The binder covers a patch of the target where aromatic side chains from a helix and nearby loops lie among a few charged ones, beside a loop rich in proline and glycine. The target is a Knr4/Smi1-like domain-containing protein from Luteolibacter pohnpeiensis, and the binder is an 87-residue miniprotein. Every structure and change in binding described here is predicted, not measured.

Target sequence: MEPFGVYFRFDDRERFLAARRAFERIKTCKESGDWPDDDGGWREFFDQQALDHFWWPTSSELEDFKKLYFTIPVDERHKDPRLQHPWDFMSMFEAFKDGDYGLEDFDEDGEGTGCLIFDPHGHPYGGTGCMRAFIEAFDMEITGVND

Starting binder: MTKDELIKIHPINKDSTVEVDDKEYTPIDAVMEGFGFEDNPKKKLSKDEGAEILKKLLINQGKEKIFIDLIVEDFINLAREKGYIED

Co-folded model of the target and the binder:
């Protein structure tokens, strides 16, 4: 039986190894329940190339985003490009923290292919958004999801 | 308002569930019971309980926290506008 996971490919093994190091830190935090309070504890695990994949709103930009959200009809929000943004960096870690699953492994499963393996506590589980954002931050391409 | 009317307002995954105190909740159950949208006046959840259950369900659907908070706020505001809850 194929494990629950997010599957990806990569061209650069150094990016994969950097991602795996960061994943192990996330896994440790999730297992212990002891998470950094701010982004300072994460910057040694995410180089600038990775950090550039995320949305970094100021307080004013976040407030403007919320105002925009409520001006758009509900049935149009999912397709309005003004509401399309990368994940907020710290929101990604909150999603890992709050997700009802265990994190198991971040491994190669072939030459230039890999997987992030997780153990969901409920089913069907469809909440791999933070895992995909994490993998893509290291310039790796999602090829499949089993959730 | 009915479950069908609420589903049309927010296209959230209506089939996901979470178990709380041996009861399974869908997102629409959490909204109806917590925010007072029931056609039946027997409300079974507080507003805070309903909001927390809905947040858990939205996390499990892969939604980012900012959108989770906005969706919950949307339903609370609608319930207030319709007179189902007061602050």
């Amino acid at each position: 039986m194929e494990p629950f996971g997010v599957y990806f490919r990569f061209d650069d093994r150094e990016r994969f190894l950097a991602a795996r190091r960061a994943f192990e830190r996330i896994k440790t935090c999730k297992e212990s329940g002891d998470w950094p309070d701010d982004d300072g504890g994460w910057r040694e695990f995410f180089d600038q190339q990775a950090l550039d994949h995320f949305w970094w709103p100021t307080s004013s930009e976040l407030e403007d985003f919320k105002k925009l959200y409520f001006t758009i009809p509900v049935d149009e929000r999912h397709k309005d490009p003004r509401l399309q943004h990368p994940w907020d960096f710290m929101s990604m870690f909150e999603a890992f923290k709050d997700g009802d699953y265990g994190l198991e492994d971040f491994d190669e499963d072939g030459e230039g292919t890999g997987c992030l393996i997780f153990d969901p506590h409920g089913h069907p589980y469809g909440g791999t958004g933070c895992m995909r954002a994490f993998i893509e931050a290291f310039d790796m391409e999602i090829t499949g999801v089993n959730d | 308002m009915t479950k069908d009317e609420l589903i049309k307002i927010h296209p959230i995954n209506k089939d996901s569930t979470v178990e709380v105190d041996d009861k399974e909740y869908t997102p629409i159950d959490a909204v109806m019971e917590g925010f007072g949208f029931e056609d039946n006046p027997k409300k079974k959840l507080s507003k805070d309980e309903g909001a927390e259950i809905l947040k858990k369900l939205l996390i499990n659907q892969g939604k980012e926290k900012i959108f989770i908070d906005l969706i919950v706020e949307d339903f609370i505001n609608l319930a207030r506008e319709k007179g189902y809850i007061e602050d």

At the start, the binder's fourth helix lays Ile66, Phe67, Leu70 and Glu73 against the target's aromatic residues, and its Asp74 forms a salt bridge with target Arg77. Mutations are always in the binder, and each mutant is built on and compared with the running best.

## Mutant 1: positions 67 and 86

Phenylalanine 67 to tyrosine, with glutamate 86 to aspartate, ranks higher and becomes the running best. The ring still rests against the target's Phe65 and His85, and now adds hydrogen bonds to His85 and the Leu83 backbone. Tyrosine's hydroxyl is a plausible reason, since position 86 makes no lasting contact, but the mutations are not tested separately.

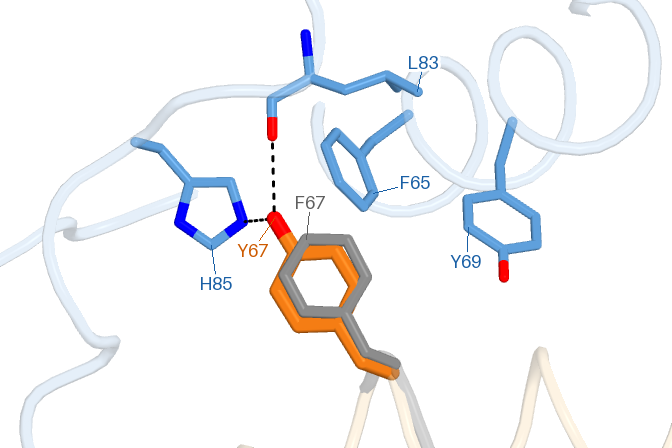
Phenylalanine 67 to tyrosine near target Phe65, Tyr69, Leu83 and His85, with the old side chain gray, the new one orange and the target's residues blue. The close-ups each come from a single predicted structure, whose polar contacts are dashed; some don't hold up in repeat predictions, and the text doesn't count them.

## Mutant 2: positions 15 and 74

Aspartate 15 to tryptophan and aspartate 74 to valine together rank far lower. No reliable binding arrangement emerges. Binder Asp15 only grazed target Pro124, whereas Asp74 paired with target Arg77. Valine cannot form that salt bridge, though the bulky tryptophan may also interfere.

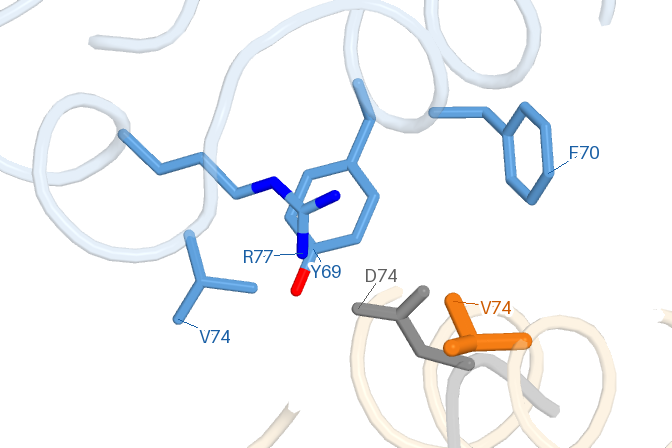
Aspartate 74 to valine, with target Tyr69, Phe70, Val74 and Arg77.

## Mutant 3: positions 62 and 73

With glycine 62 to tyrosine and glutamate 73 to glutamine, the design ranks far lower. The new ring lies against the target's Gly126, Gly127 and Gly129, while binder Gln73 loses hold of target Phe70. Glycine permits backbone shapes that tyrosine resists, so the added contact may strain the binder's loop.

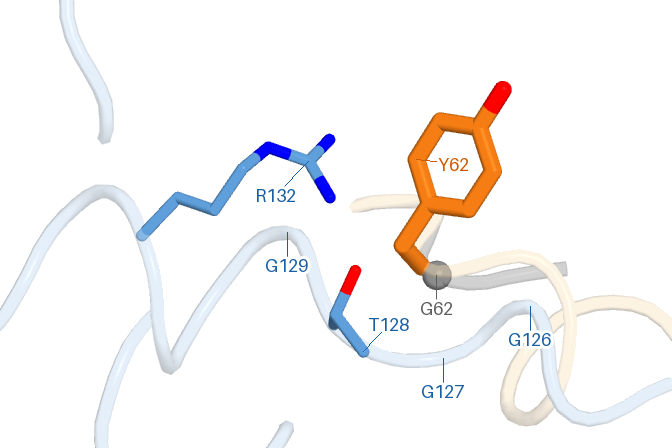
Glycine 62 to tyrosine, beside target Gly126 to Gly129 and Arg132.

## Mutant 4: positions 65 and 66

This mutant combines lysine 65 to tyrosine with isoleucine 66 to lysine, and ranks far lower. Binder Tyr65 reaches the target's Ser91 and Glu94. Lys66 keeps target Trp55 and meets His85, but gives up Leu62 and Phe65. Placing a charge in this greasy spot is a likely cost.

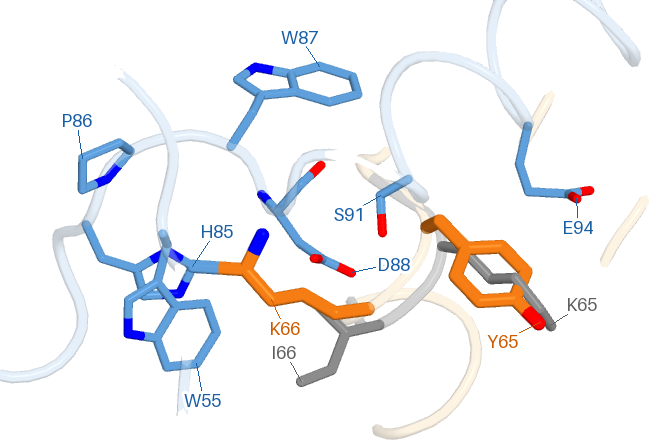
Lysine 65 to tyrosine and isoleucine 66 to lysine, with target Trp55, His85 to Asp88, Ser91 and Glu94.

## Mutant 5: positions 64 and 74

Glutamate 64 to aspartate plus aspartate 74 to glutamate ranks far lower. Both charges survive, as does the salt bridge to target Arg77, but the binder shifts. Its Asn60 loses a backbone hydrogen bond to target Gly127, and its Ile66 leaves target Phe65. Side-chain length seems to matter as well as charge.

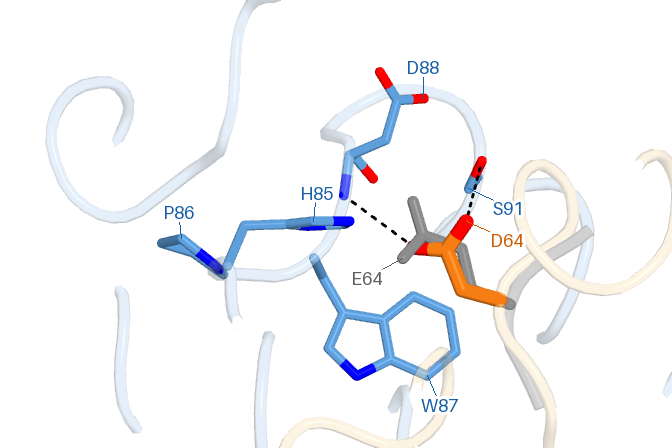
Glutamate 64 to aspartate, near target His85 to Asp88 and Ser91.

## Mutant 6: positions 59 and 60

A far lower rank follows isoleucine 59 to tryptophan and asparagine 60 to leucine, both in the third helix. Trp59 touches the target's Asp98 and Gly99. Leu60 meets target Pro124, and its backbone hydrogen bond moves from Gly127 to Gly126. Large nonpolar groups may suit this acidic, backbone-rich surface poorly.

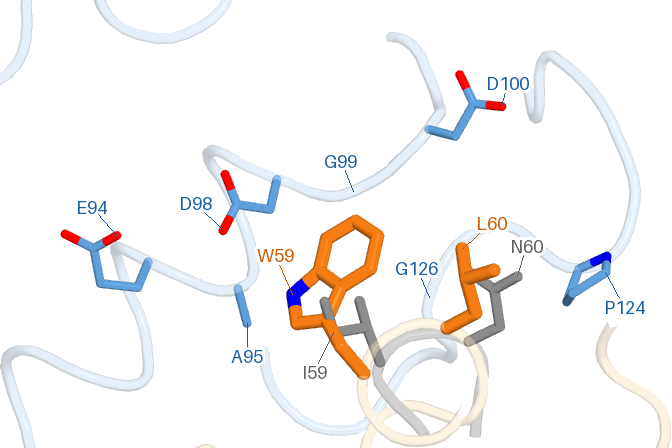
Isoleucine 59 to tryptophan and asparagine 60 to leucine, with target Glu94, Ala95, Asp98 to Asp100, Pro124 and Gly126.

## Mutant 7: positions 66 and 73

Pairing isoleucine 66 to phenylalanine with glutamate 73 to glutamine ranks lower. Both keep their target partners: Trp55, Leu62 and Phe65 for the first, Phe70 for the second. Binder Asn60, however, loses its backbone bond to target Gly127. The larger ring finds no new partner and may disturb the fit.

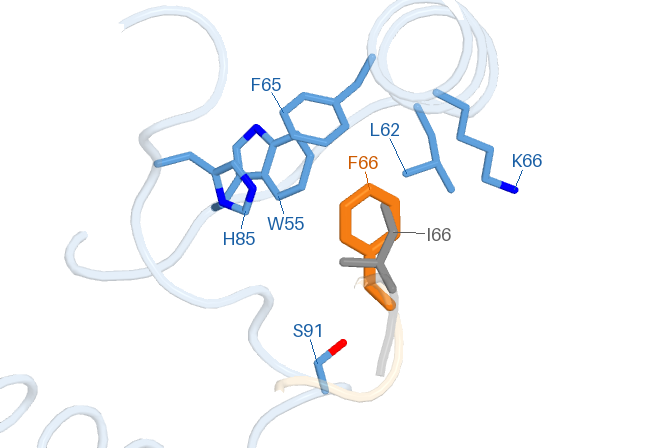
Isoleucine 66 to phenylalanine, among target Trp55, Leu62, Phe65, Lys66, His85 and Ser91.

## Mutant 8: positions 8 and 41

Lysine 8 to serine, alongside proline 41 to lysine, ranks higher, and both carry forward. Ser8 only brushes target His78, and Lys41 has no stable contact. The gains appear nearby: binder Ile9 touches target Val74 and makes a backbone hydrogen bond to His78, which binder Pro11 also leans against. A few other contacts lapse, but the first helix may sit better.

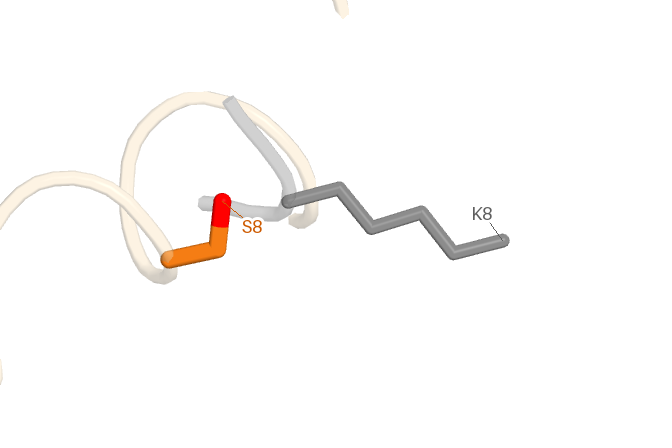
Lysine 8 to serine, with the old binder laid onto the new pose and no target residue close enough to draw.

## Mutant 9: positions 67 and 74

The design ranks far lower with tyrosine 67 to aspartate and aspartate 74 to glutamate. Asp67 keeps a hydrogen bond to target His85 but loses the ring's other contacts. Glu74 still pairs with target Arg77, yet drops the hydrogen bond that Asp74 now makes to target Tyr69. As in mutant 5, keeping the salt bridge is not enough.

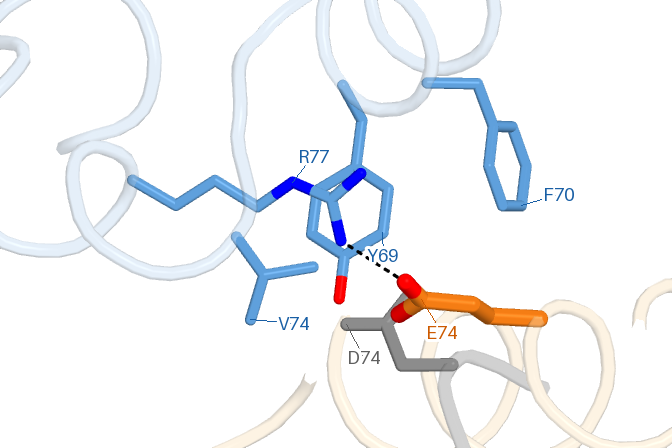
Aspartate 74 to glutamate, facing target Tyr69, Phe70, Val74 and Arg77.

## Mutant 10: positions 63 and 73

Lysine 63 to phenylalanine with glutamate 73 to leucine ranks about the same, so neither is kept. Position 63 still only skims target Trp87. Leucine lies against target Phe70 as glutamate did, suggesting that this contact relies on the side chain's carbon atoms more than its charge.

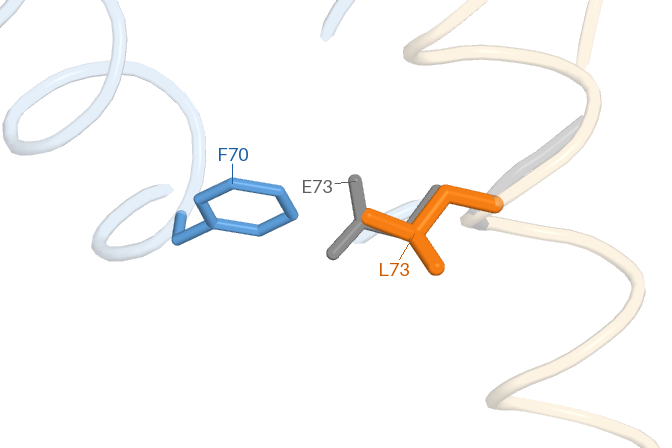
Glutamate 73 to leucine, against target Phe70.

## Mutant 11: positions 64 and 70

Together, glutamate 64 to aspartate and leucine 70 to valine rank lower. Asp64 gains a hydrogen bond to target Ser91, and Val70 still touches the target's Tyr69 and Phe70. Farther off, binder Ile9 loses its bond to target His78. The shorter side chains may fit less snugly despite keeping their main partners.

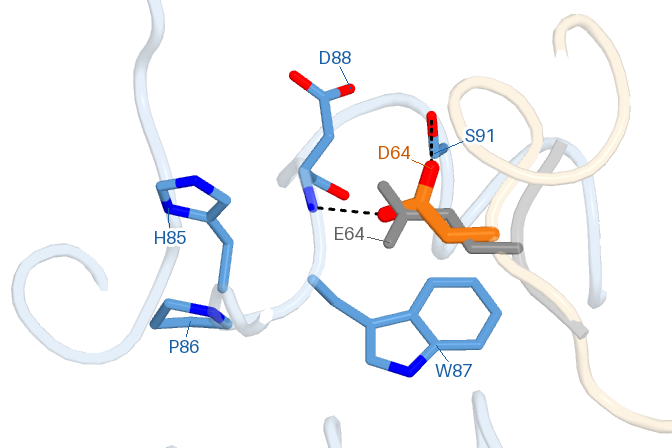
Glutamate 64 to aspartate, alongside target His85 to Asp88 and Ser91.

## Mutant 12: positions 63 and 73

Lysine 63 to arginine and glutamate 73 to serine give a design that ranks lower. Arginine stays at the fringe of target Trp87, while serine scarcely reaches target Phe70, and binder Ile66 loses target Trp55. Serine is probably too short to cover the Phe70 ring as glutamate or leucine can.

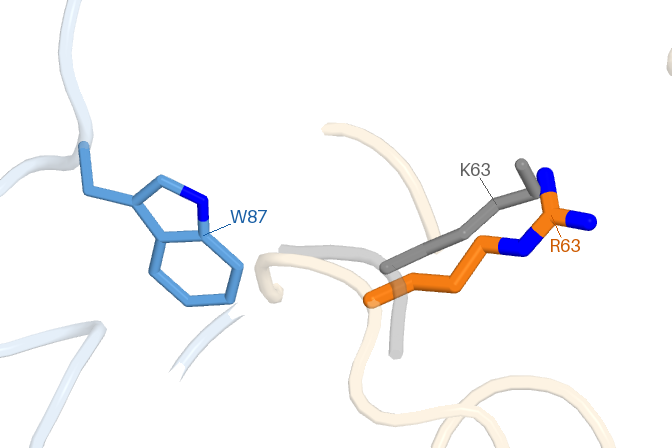
Lysine 63 to arginine, near target Trp87.

## Mutant 13: positions 10 and 70

Histidine 10 to leucine, combined with leucine 70 to valine, ranks far lower. Val70 retains its aromatic partners and adds target Lys66, but Leu10 loses histidine's light contacts. The binder's Ile9 and Pro11 let go of target His78, and its Asp74 loses the bond to target Tyr69. His10 may help position its neighbors.

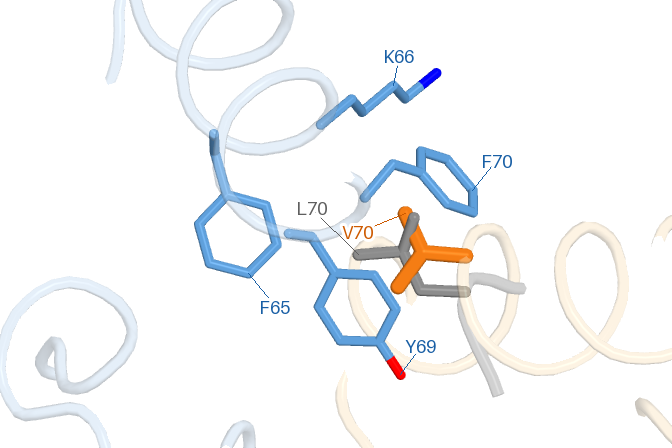
Leucine 70 to valine, with target Phe65, Lys66, Tyr69 and Phe70.

## Mutant 14: positions 59 and 67

With isoleucine 59 to leucine and tyrosine 67 to glutamine, the mutant ranks higher and takes over as the running best. Leu59 contacts target Gly126 in place of Asp98, and the binder's Val18, Lys56 and Asn60 close around target Pro124. Gln67 has no persistent contact, so tyrosine's hydrogen bonds are dispensable here. Better seating on the Pro124 loop may outweigh their loss.

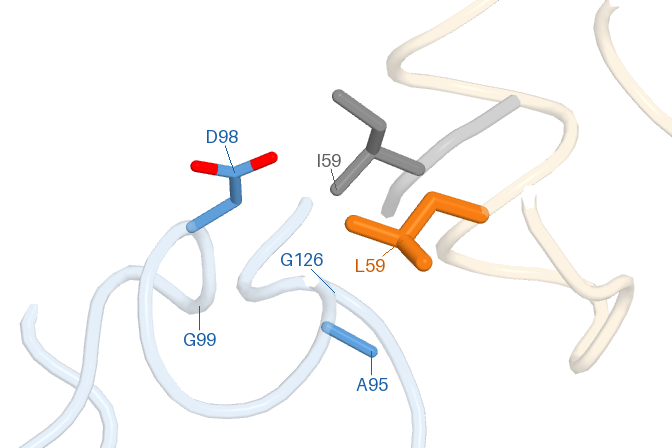
Isoleucine 59 to leucine, near target Ala95, Asp98, Gly99 and Gly126.

## Mutant 15: positions 65 and 73

Lysine 65 to arginine plus glutamate 73 to lysine ranks lower. Arg65 forms a salt bridge with target Glu94, and Lys73 still touches target Phe70. Meanwhile the binder's Val18 and Lys56 leave target Pro124, and its Leu59 returns to target Asp98. The new bridge apparently fails to make up for that rearrangement.

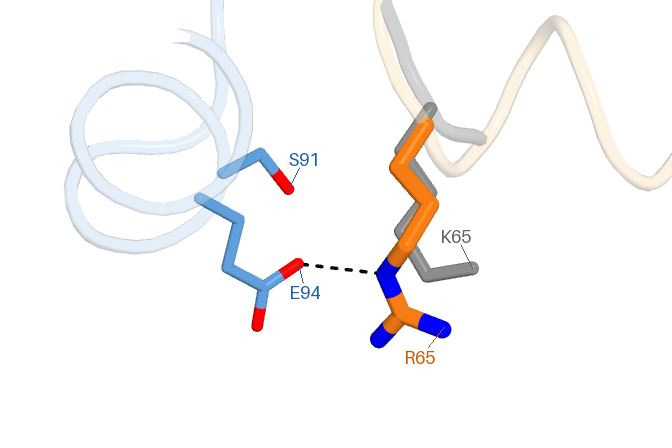
Lysine 65 to arginine, with target Ser91 and Glu94.

## Mutant 16: positions 73 and 74

The combination of glutamate 73 to arginine and aspartate 74 to alanine ranks far lower. Arg73 loses target Phe70, and alanine can supply neither the salt bridge to target Arg77 nor the hydrogen bond to Tyr69. The helix also becomes more positive near Arg77, which may add repulsion.

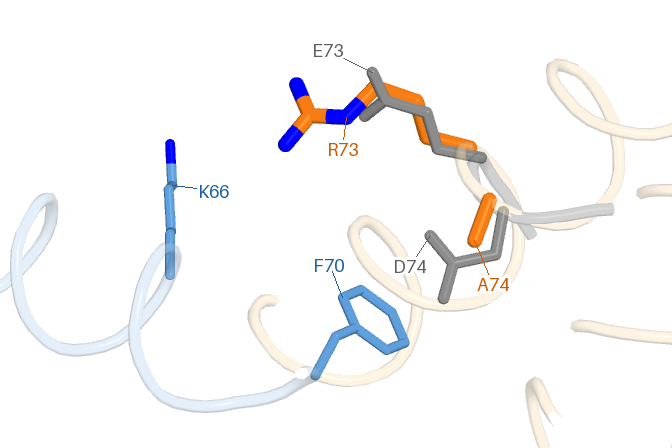
Glutamate 73 to arginine and aspartate 74 to alanine near target Lys66 and Phe70, with the old binder laid onto the new pose.

## Mutant 17: positions 64 and 73

Glutamate 64 to alanine with glutamate 73 to aspartate ranks far lower. The binder shifts: position 64 trades the target's His85 and Trp87 for Trp55 and Asp88, and Asp73 no longer holds target Phe70. Binder Lys56 also leaves target Pro124. Shortening both side chains plausibly removes supports that keep the binder in place.

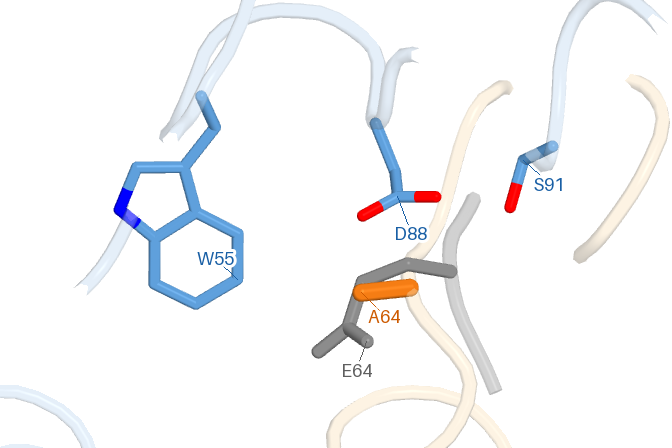
Glutamate 64 to alanine near target Trp55, Asp88 and Ser91, with the old binder laid onto the new pose.

## What the target wants

Mutant 14 is the overall best, ranking far higher than the start with a confidently predicted interface. It carries Ser8, Lys41, Leu59, Gln67 and Asp86.

Final binder: MTKDELISIHPINKDSTVEVDDKEYTPIDAVMEGFGFEDNKKKKLSKDEGAEILKKLLLNQGKEKIQIDLIVEDFINLAREKGYIDD

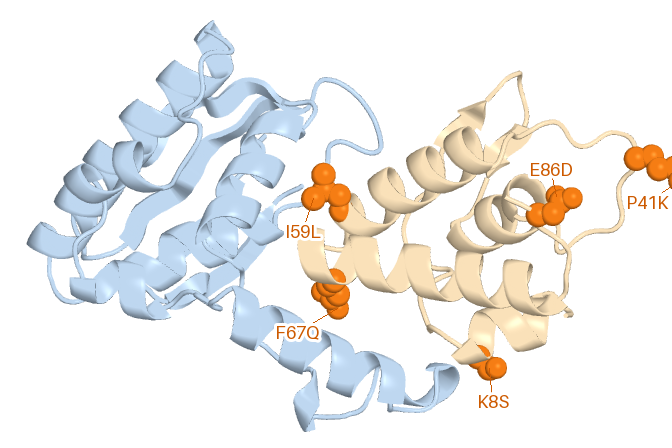
The final complex, with the target pale blue, the binder pale orange and side chains that differ from the start as orange spheres.

Because mutations come in pairs, each preference is an inference. In the binder's fourth helix, the predictions favor aspartate at 74, bridging to target Arg77 and hydrogen bonding to Tyr69; every mutant replacing it ranks far lower. They favor aliphatic side chains nearby, with Ile66 against target Trp55 and Leu70 against Tyr69 and Phe70. Position 73 seems to need enough length to cover target Phe70, as glutamate or leucine does, though length alone does not suffice. Position 67 can do without a ring.

Elsewhere, the predictions favor the binder's Glu64 against the target's His85 and Trp87, and its Ile9 and Pro11 at target His78, with binder His10 left in place. Along the target's Pro124 to Gly127 loop, they favor the binder's Val18, Lys56 and Leu59 for close contact and its polar Asn60 for hydrogen bonds to the target backbone.

The changes to avoid, by these predictions, are bulky rings at binder positions 59 and 62, a charge or ring at 66, an acid at 67, a positive charge at 73, and shorter side chains at 64, 70 and 73.